A minibinder for a HigA family antidote protein

The starting design is a 63-residue minibinder that lays its first helix against a mostly helical surface of its target, an addiction module antidote protein of the HigA family from Gammaproteobacteria.

Target sequence: MASFKRTRQPVHPGRIFRDDVLDELKISITRAASMLGISRKHLSKFVNEDTDCSPEMAHRLAKATNTSVASWMNMQNSLNIWREENNANNFEEIEPFDFALTV

Starting design: MSEKQLKIRLAIGKAGVEHFPKEGKRKGAPELSKAFGLNEEDVFKYLIDPKLTADEFIKLITN

Predicted structure:
């Protein structure tokens, strides 16, 4: 039986950039990459969700869009958390520390 | 600031807090409100409504 309780994967920041910036402004990937100071190949991977948003990339995007670095890093962090919470390796060998200890 | 720039900035700001709980979205609203010159409670209502687009929000606040 398929699970209907899986949480939705957070949107990749590259998808937001493509859909809410480039498409809205009608800027090609080639021109956007030039304006961002990165290679077209790197931006193409980013908007296709094949590479993640680094802190430097977040800073370039924030500058270009007049938005905060935090907005872009928050998107990436939400995705990172979701990926890890859905990781097949649940680390079942790790036991919680004893938080009731007093010295 | 142009309406197109505002639309883009609102969409990015909302995406940045999309997975925060409601309290986290409320804490994010003052910064966005100040950045855009918008009413903080209006921004909060925008952030918590998953179906409200930036275009629709702008129309509502500029009627």
């Amino acid at each position: 039986m398929a699970s209907f309780k899986r949480t939705r994967q957070p949107v990749h920041p590259g998808r937001i950039f493509r859909d809410d910036v480039l498409d809205e402004l009608k800027i090609s990937i080639t021109r956007a990459a030039s304006m961002l100071g990165i290679s077209r190949k790197h931006l193409s991977k980013f908007v296709n969700e094949d590479t993640d948003c680094s802190p430097e990339m977040a800073h370039r995007l924030a500058k270009a869009t007049n938005t905060s670095v935090a907005s872009w890093m928050n998107m990436q962090n939400s995705l990172n958390i979701w990926r890890e919470e859905n990781n097949a390796n649940n680390f079942e060998e790790i036991e919680p520390f004893d938080f009731a200890l007093t010295v | 600031m142009s309406e197109k720039q505002l639309k883009i900035r609102l969409a990015i700001g909302k995406a940045g807090v999309e997975h925060f709980p409601k309290e986290g979205k409320r804490k994010g609203a003052p910064e966005l409100s100040k950045a855009f010159g918008l009413n903080e409670e209006d921004v909060f209502k925008y952030l918590i409504d998953p179906k409200l687009t930036a275009d629709e929000f702008i129309k509502l606040i500029t009627n």

Near the beginning of that helix, binder K4, K7 and I8 gather around target E24 and L25, while binder R9 reaches the target loop at N66 and T67. Farther along, binder A11 lies against target D20, I12 against target V21, T65, T67 and W72, and A15 against target I16 and M75. In the following loop, binder H19 meets target P10 and S78, and F20 meets target N74. All structures and binding outcomes here are computational estimates, and none has been measured. Each step compares one swap in the binder with the reference, the best design so far.

The first step, I8K, is predicted to weaken binding greatly. Isoleucine rests against target E24 and L25, whereas the lysine variant cannot be placed reliably. A positive charge might seem to suit E24, but the site probably depends more on a close nonpolar fit.

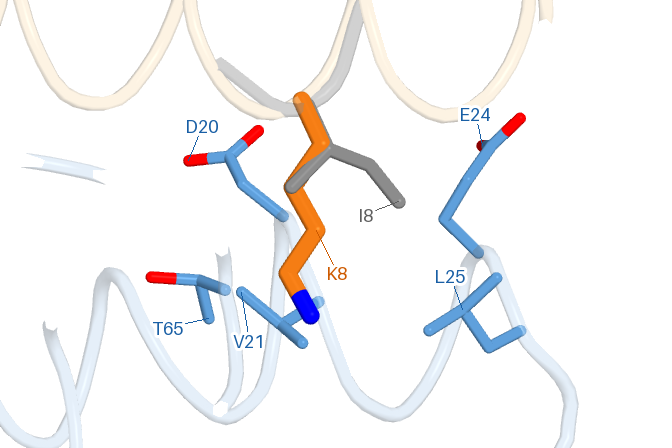
I8K laid onto the earlier pose, with the old side chain gray, the new one orange, and target D20, V21, E24, L25 and T65 blue. The close-ups each come from a single predicted structure, whose polar contacts are dashed; some don't hold up in repeat predictions, and the text doesn't count them.

K4D leaves predicted binding about the same. Lysine lies against target E24 and L25, but the variant sits differently, with aspartate hydrogen bonding to target S71 and touching N74 and M75. The new arrangement offers no clear advantage, so the starting design remains the reference.

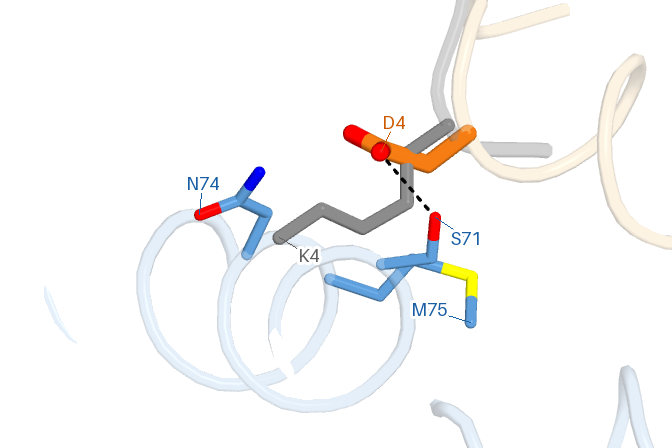
K4D with target S71, N74 and M75, the old binder laid onto the new pose.

Q5E is predicted to strengthen binding and is carried forward. Glutamine and glutamate both only graze target N66, so the local contact does not explain the gain. Elsewhere, the backbone of binder G16 acquires a hydrogen bond to target N74, which may reflect a better seated helix.

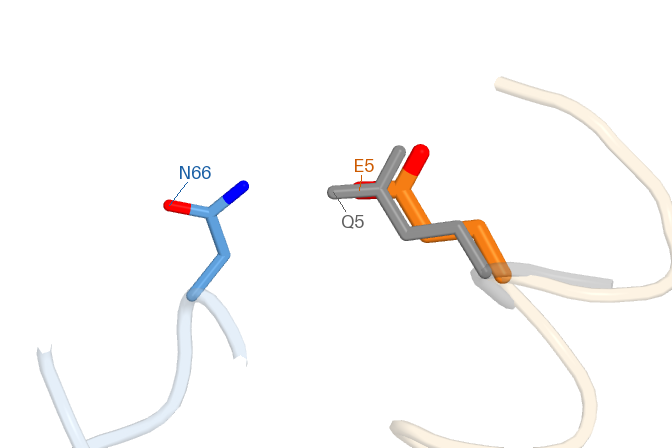
Q5E beside target N66.

On this new reference, I8N is predicted to weaken binding sharply. Without isoleucine against target E24 and L25, no dependable pose emerges. Asparagine is uncharged and fairly close in size, which suggests that losing the nonpolar shape is enough to do harm.

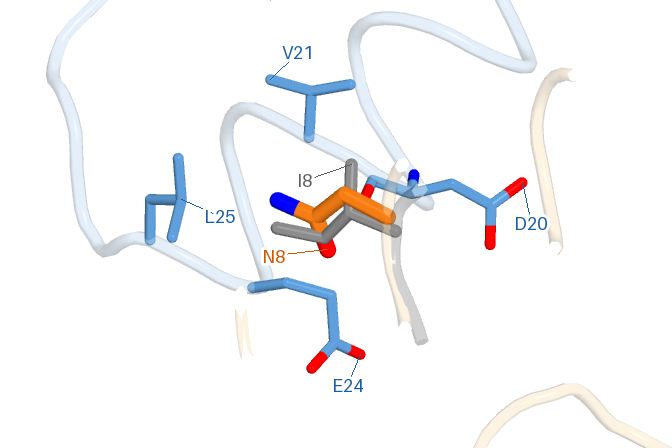
I8N with target D20, V21, E24 and L25.

A large predicted weakening follows from A15V. Alanine fits against target I16 and M75, and with valine the binder's placement becomes uncertain. These neighbours are hydrophobic, but there may be too little room between the helices for a branched side chain.

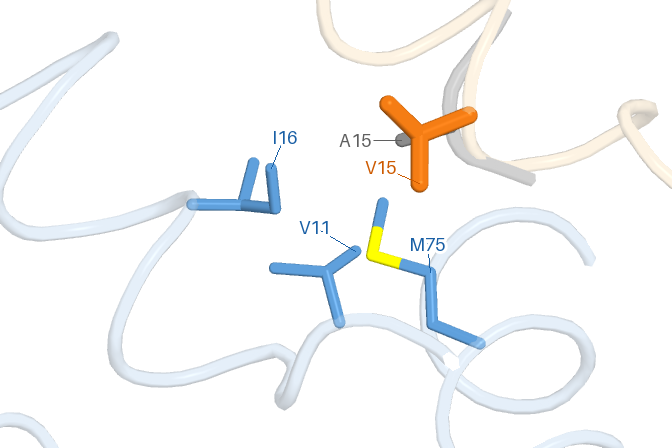
A15V with target V11, I16 and M75.

P30K is predicted to strengthen binding, and it joins Q5E in the reference. Neither residue keeps a contact with the target from this position in the binder's second helix. Proline lacks the backbone hydrogen used in helical hydrogen bonds, so lysine may help the binder's own fold, though the contacts cannot confirm this.

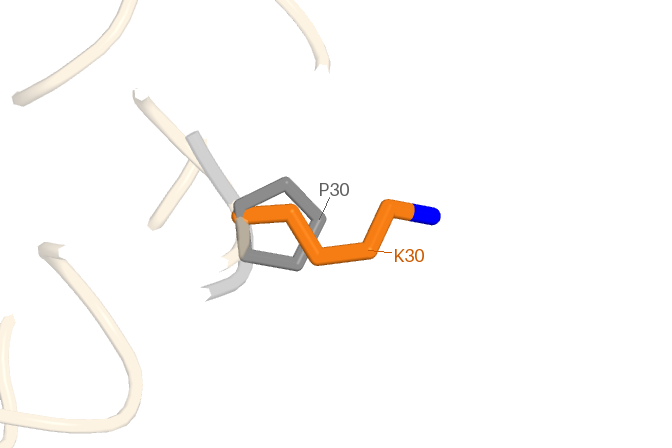
P30K, with no target residue near enough to be drawn.

With K7Y, binding is predicted to weaken. Lysine lies along target E24 and forms a salt bridge with it. Tyrosine still touches E24, and it also leans on target D20 and hydrogen bonds to it. Those additions apparently fail to repay the lost charge pair, and K7 stays.

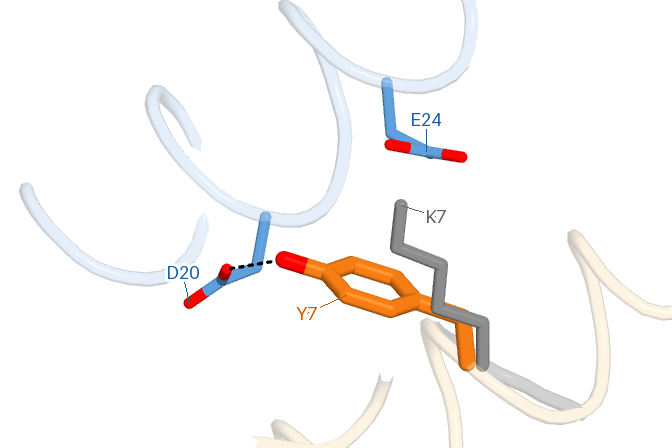
K7Y with target D20 and E24.

I8N comes up again, now with K30 present, and is predicted to weaken binding severely. As before, isoleucine's fit against target E24 and L25 gives way to an uncertain pose. The change in the second helix does not compensate.

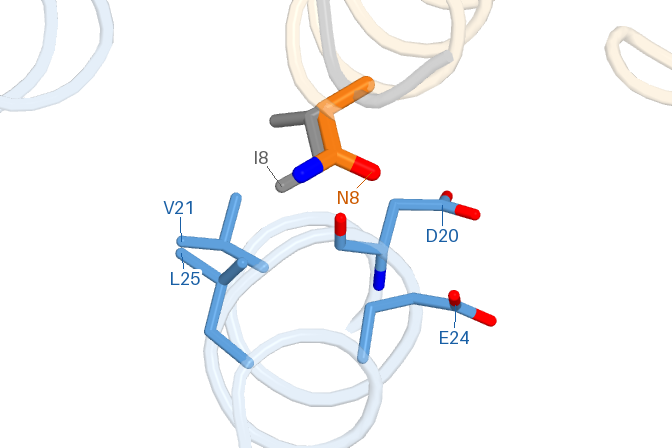
I8N in the K30 background, with target D20, V21, E24 and L25.

The next step, I8M, is predicted to weaken binding greatly. Methionine touches target V21 and T65 in place of E24 and L25, and binder K4 loses its contact with target E24. Since methionine is nonpolar too, the swaps at this position together suggest a need for isoleucine's compact, branched shape as well as its hydrophobicity.

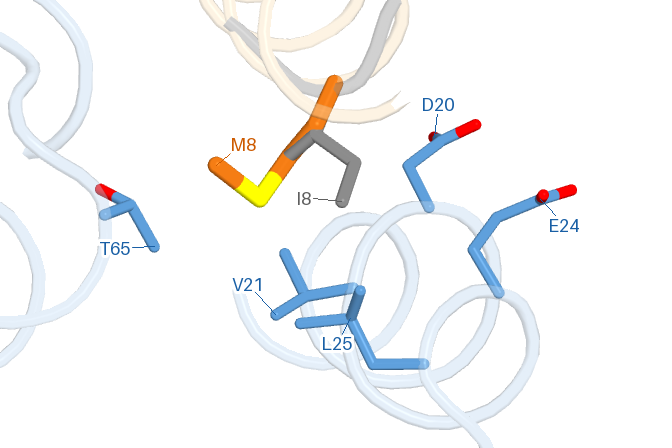
I8M with target D20, V21, E24, L25 and T65.

For A15F, the prediction is much weaker binding. Phenylalanine keeps alanine's contacts with target I16 and M75 and also reaches target V11. Touching more of the target need not mean fitting it better: as with valine, the extra bulk probably stops the helix from settling closely.

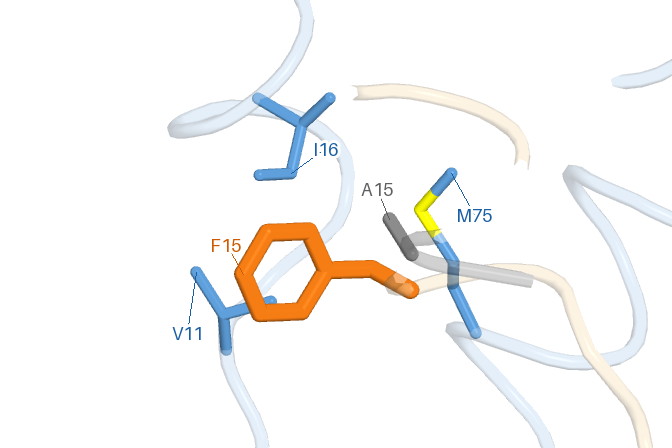
A15F with target V11, I16 and M75.

R9E is predicted to weaken binding by a wide margin. Arginine lies along target N66 and T67 and hydrogen bonds to the backbone of N66, while the glutamate variant finds no convincing pose. Glutamate is shorter and cannot donate a hydrogen bond to a backbone carbonyl, so it probably loses hold of this loop.

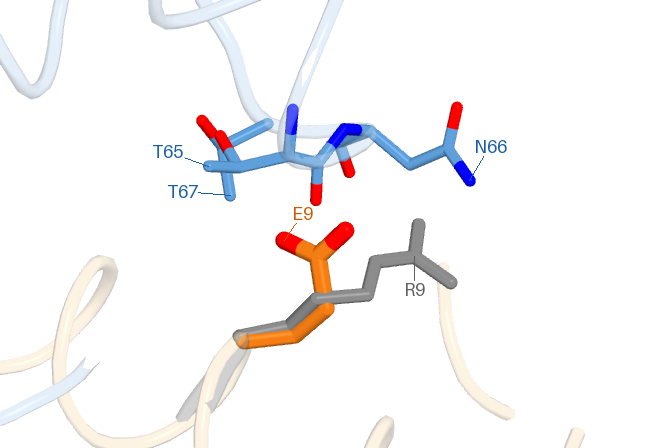
R9E laid onto the earlier pose, with target T65, N66 and T67.

E5D is predicted to weaken binding. In the current reference, glutamate is modelled with a hydrogen bond to target N66, which it earlier only brushed. Aspartate makes no lasting target contact, and binder H19 comes away from target S78. The charge is unchanged, so shorter reach is the likely cause, and E5 is retained.

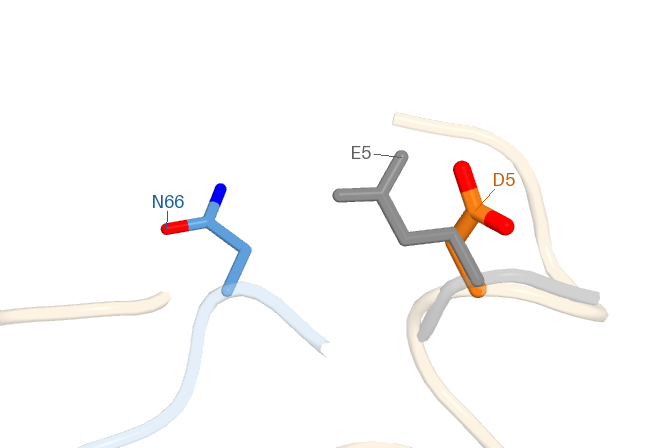
E5D beside target N66.

Binding is predicted to weaken sharply with A15D. Alanine's snug contact with target I16 and M75 is replaced by no trustworthy pose at all. Aspartate, like valine and phenylalanine, is larger than alanine, and it would also bring a charge into a nonpolar patch.

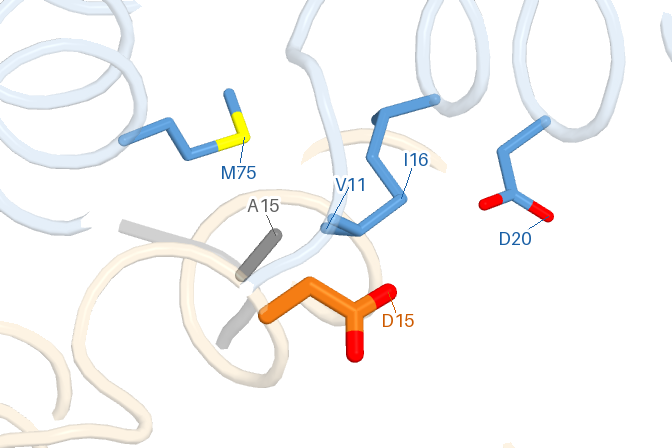
A15D with target V11, I16, D20 and M75.

The swap K7R is predicted to weaken binding. Arginine preserves the salt bridge with target E24 but no longer lies against that residue as lysine does, and binder K4 also loses touch with it. Read alongside tyrosine, this suggests that the position needs both the charge and the close fit.

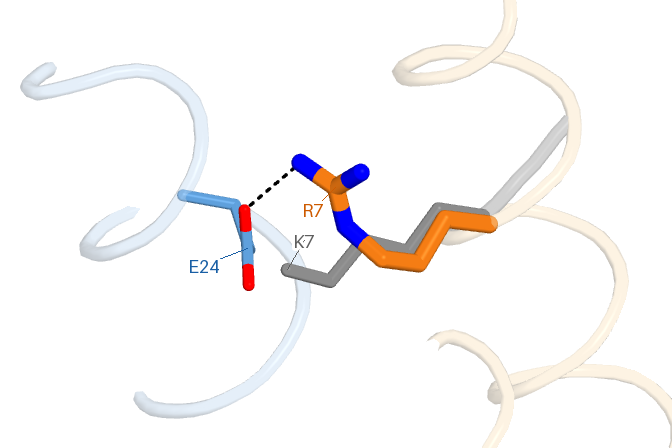
K7R beside target E24.

A11D gives a predicted weakening of binding. Both side chains touch target D20, but aspartate sets one negative charge next to another, and binder H19 loses its contact with target S78. Repulsion plausibly shifts the helix and the loop beyond it.

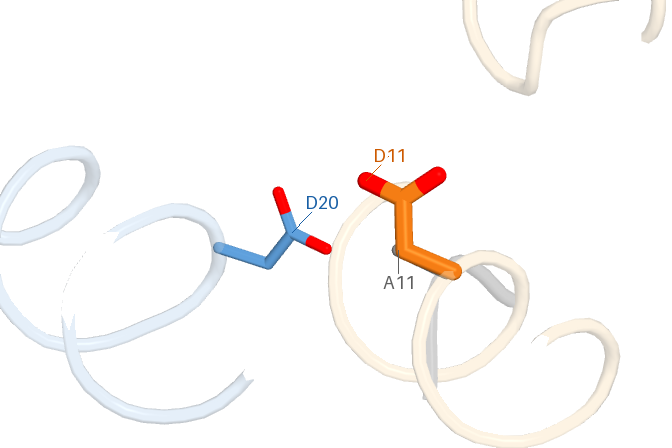
A11D beside target D20.

G16T is predicted to weaken binding greatly. Glycine hydrogen bonds to target N74 through its backbone. Threonine instead bonds to the backbone of target S71 and presses on S71 and N74, while binder H19 leaves target S78 and gains a hydrogen bond to the backbone of target R8. The added side chain seems to prevent the close approach that glycine allows.

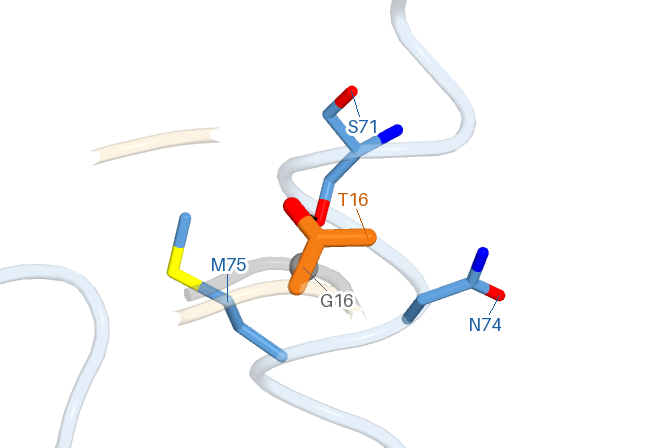
G16T with target S71, N74 and M75.

F36L is predicted to strengthen binding and enters the reference. Neither phenylalanine nor leucine holds a contact with the target from this site in the second helix, so the interface offers no direct explanation. Leucine may simply fit better within the binder.

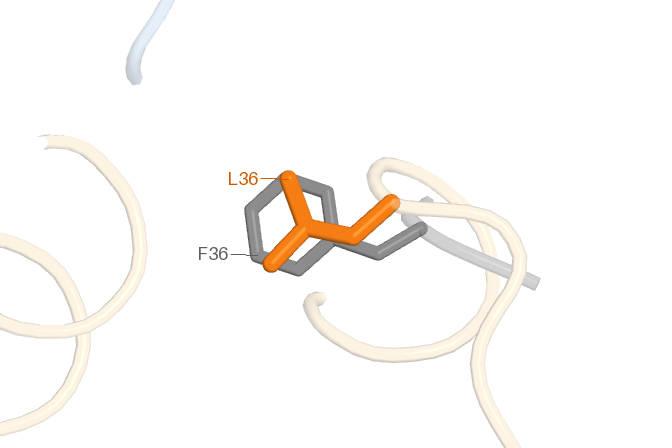
F36L, with no target residue near enough to be drawn.

The best design overall carries Q5E, P30K and F36L. Its interface is modelled with confidence, and it is predicted to bind far more strongly than the starting design.

Final design: MSEKELKIRLAIGKAGVEHFPKEGKRKGAKELSKALGLNEEDVFKYLIDPKLTADEFIKLITN

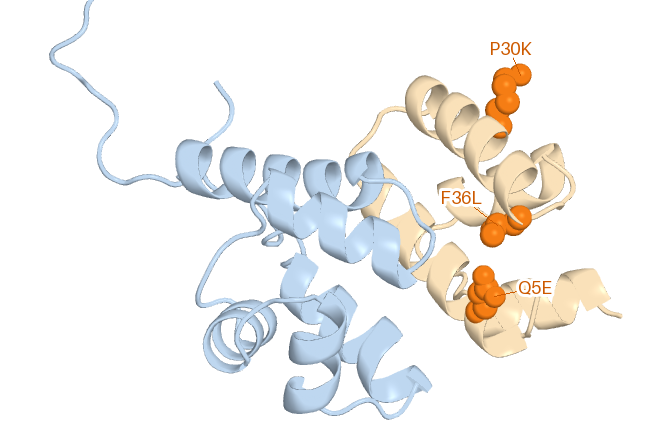
The whole final complex, with the target pale blue, the binder pale orange and the side chains that differ from the start as orange spheres.

Against this target, the predictions favor a first helix that sits close and matches the surface in shape. On the binder, that means branched, nonpolar I8 against target E24 and L25, K7 paired with target E24, and R9 bonded to the backbone of target N66. It also means small residues where the chains meet: A11 by target D20, A15 by target I16 and M75, and G16 by target N74. Binder I12, H19 and F20 complete the modelled interface, though no swap tests them.

Around this core, the predictions prefer glutamate at binder position 5, and lysine at 30 and leucine at 36 in the second helix. They argue against replacing I8 even with methionine, adding bulk at 15 or 16, and placing an acid at 9, 11 or 15.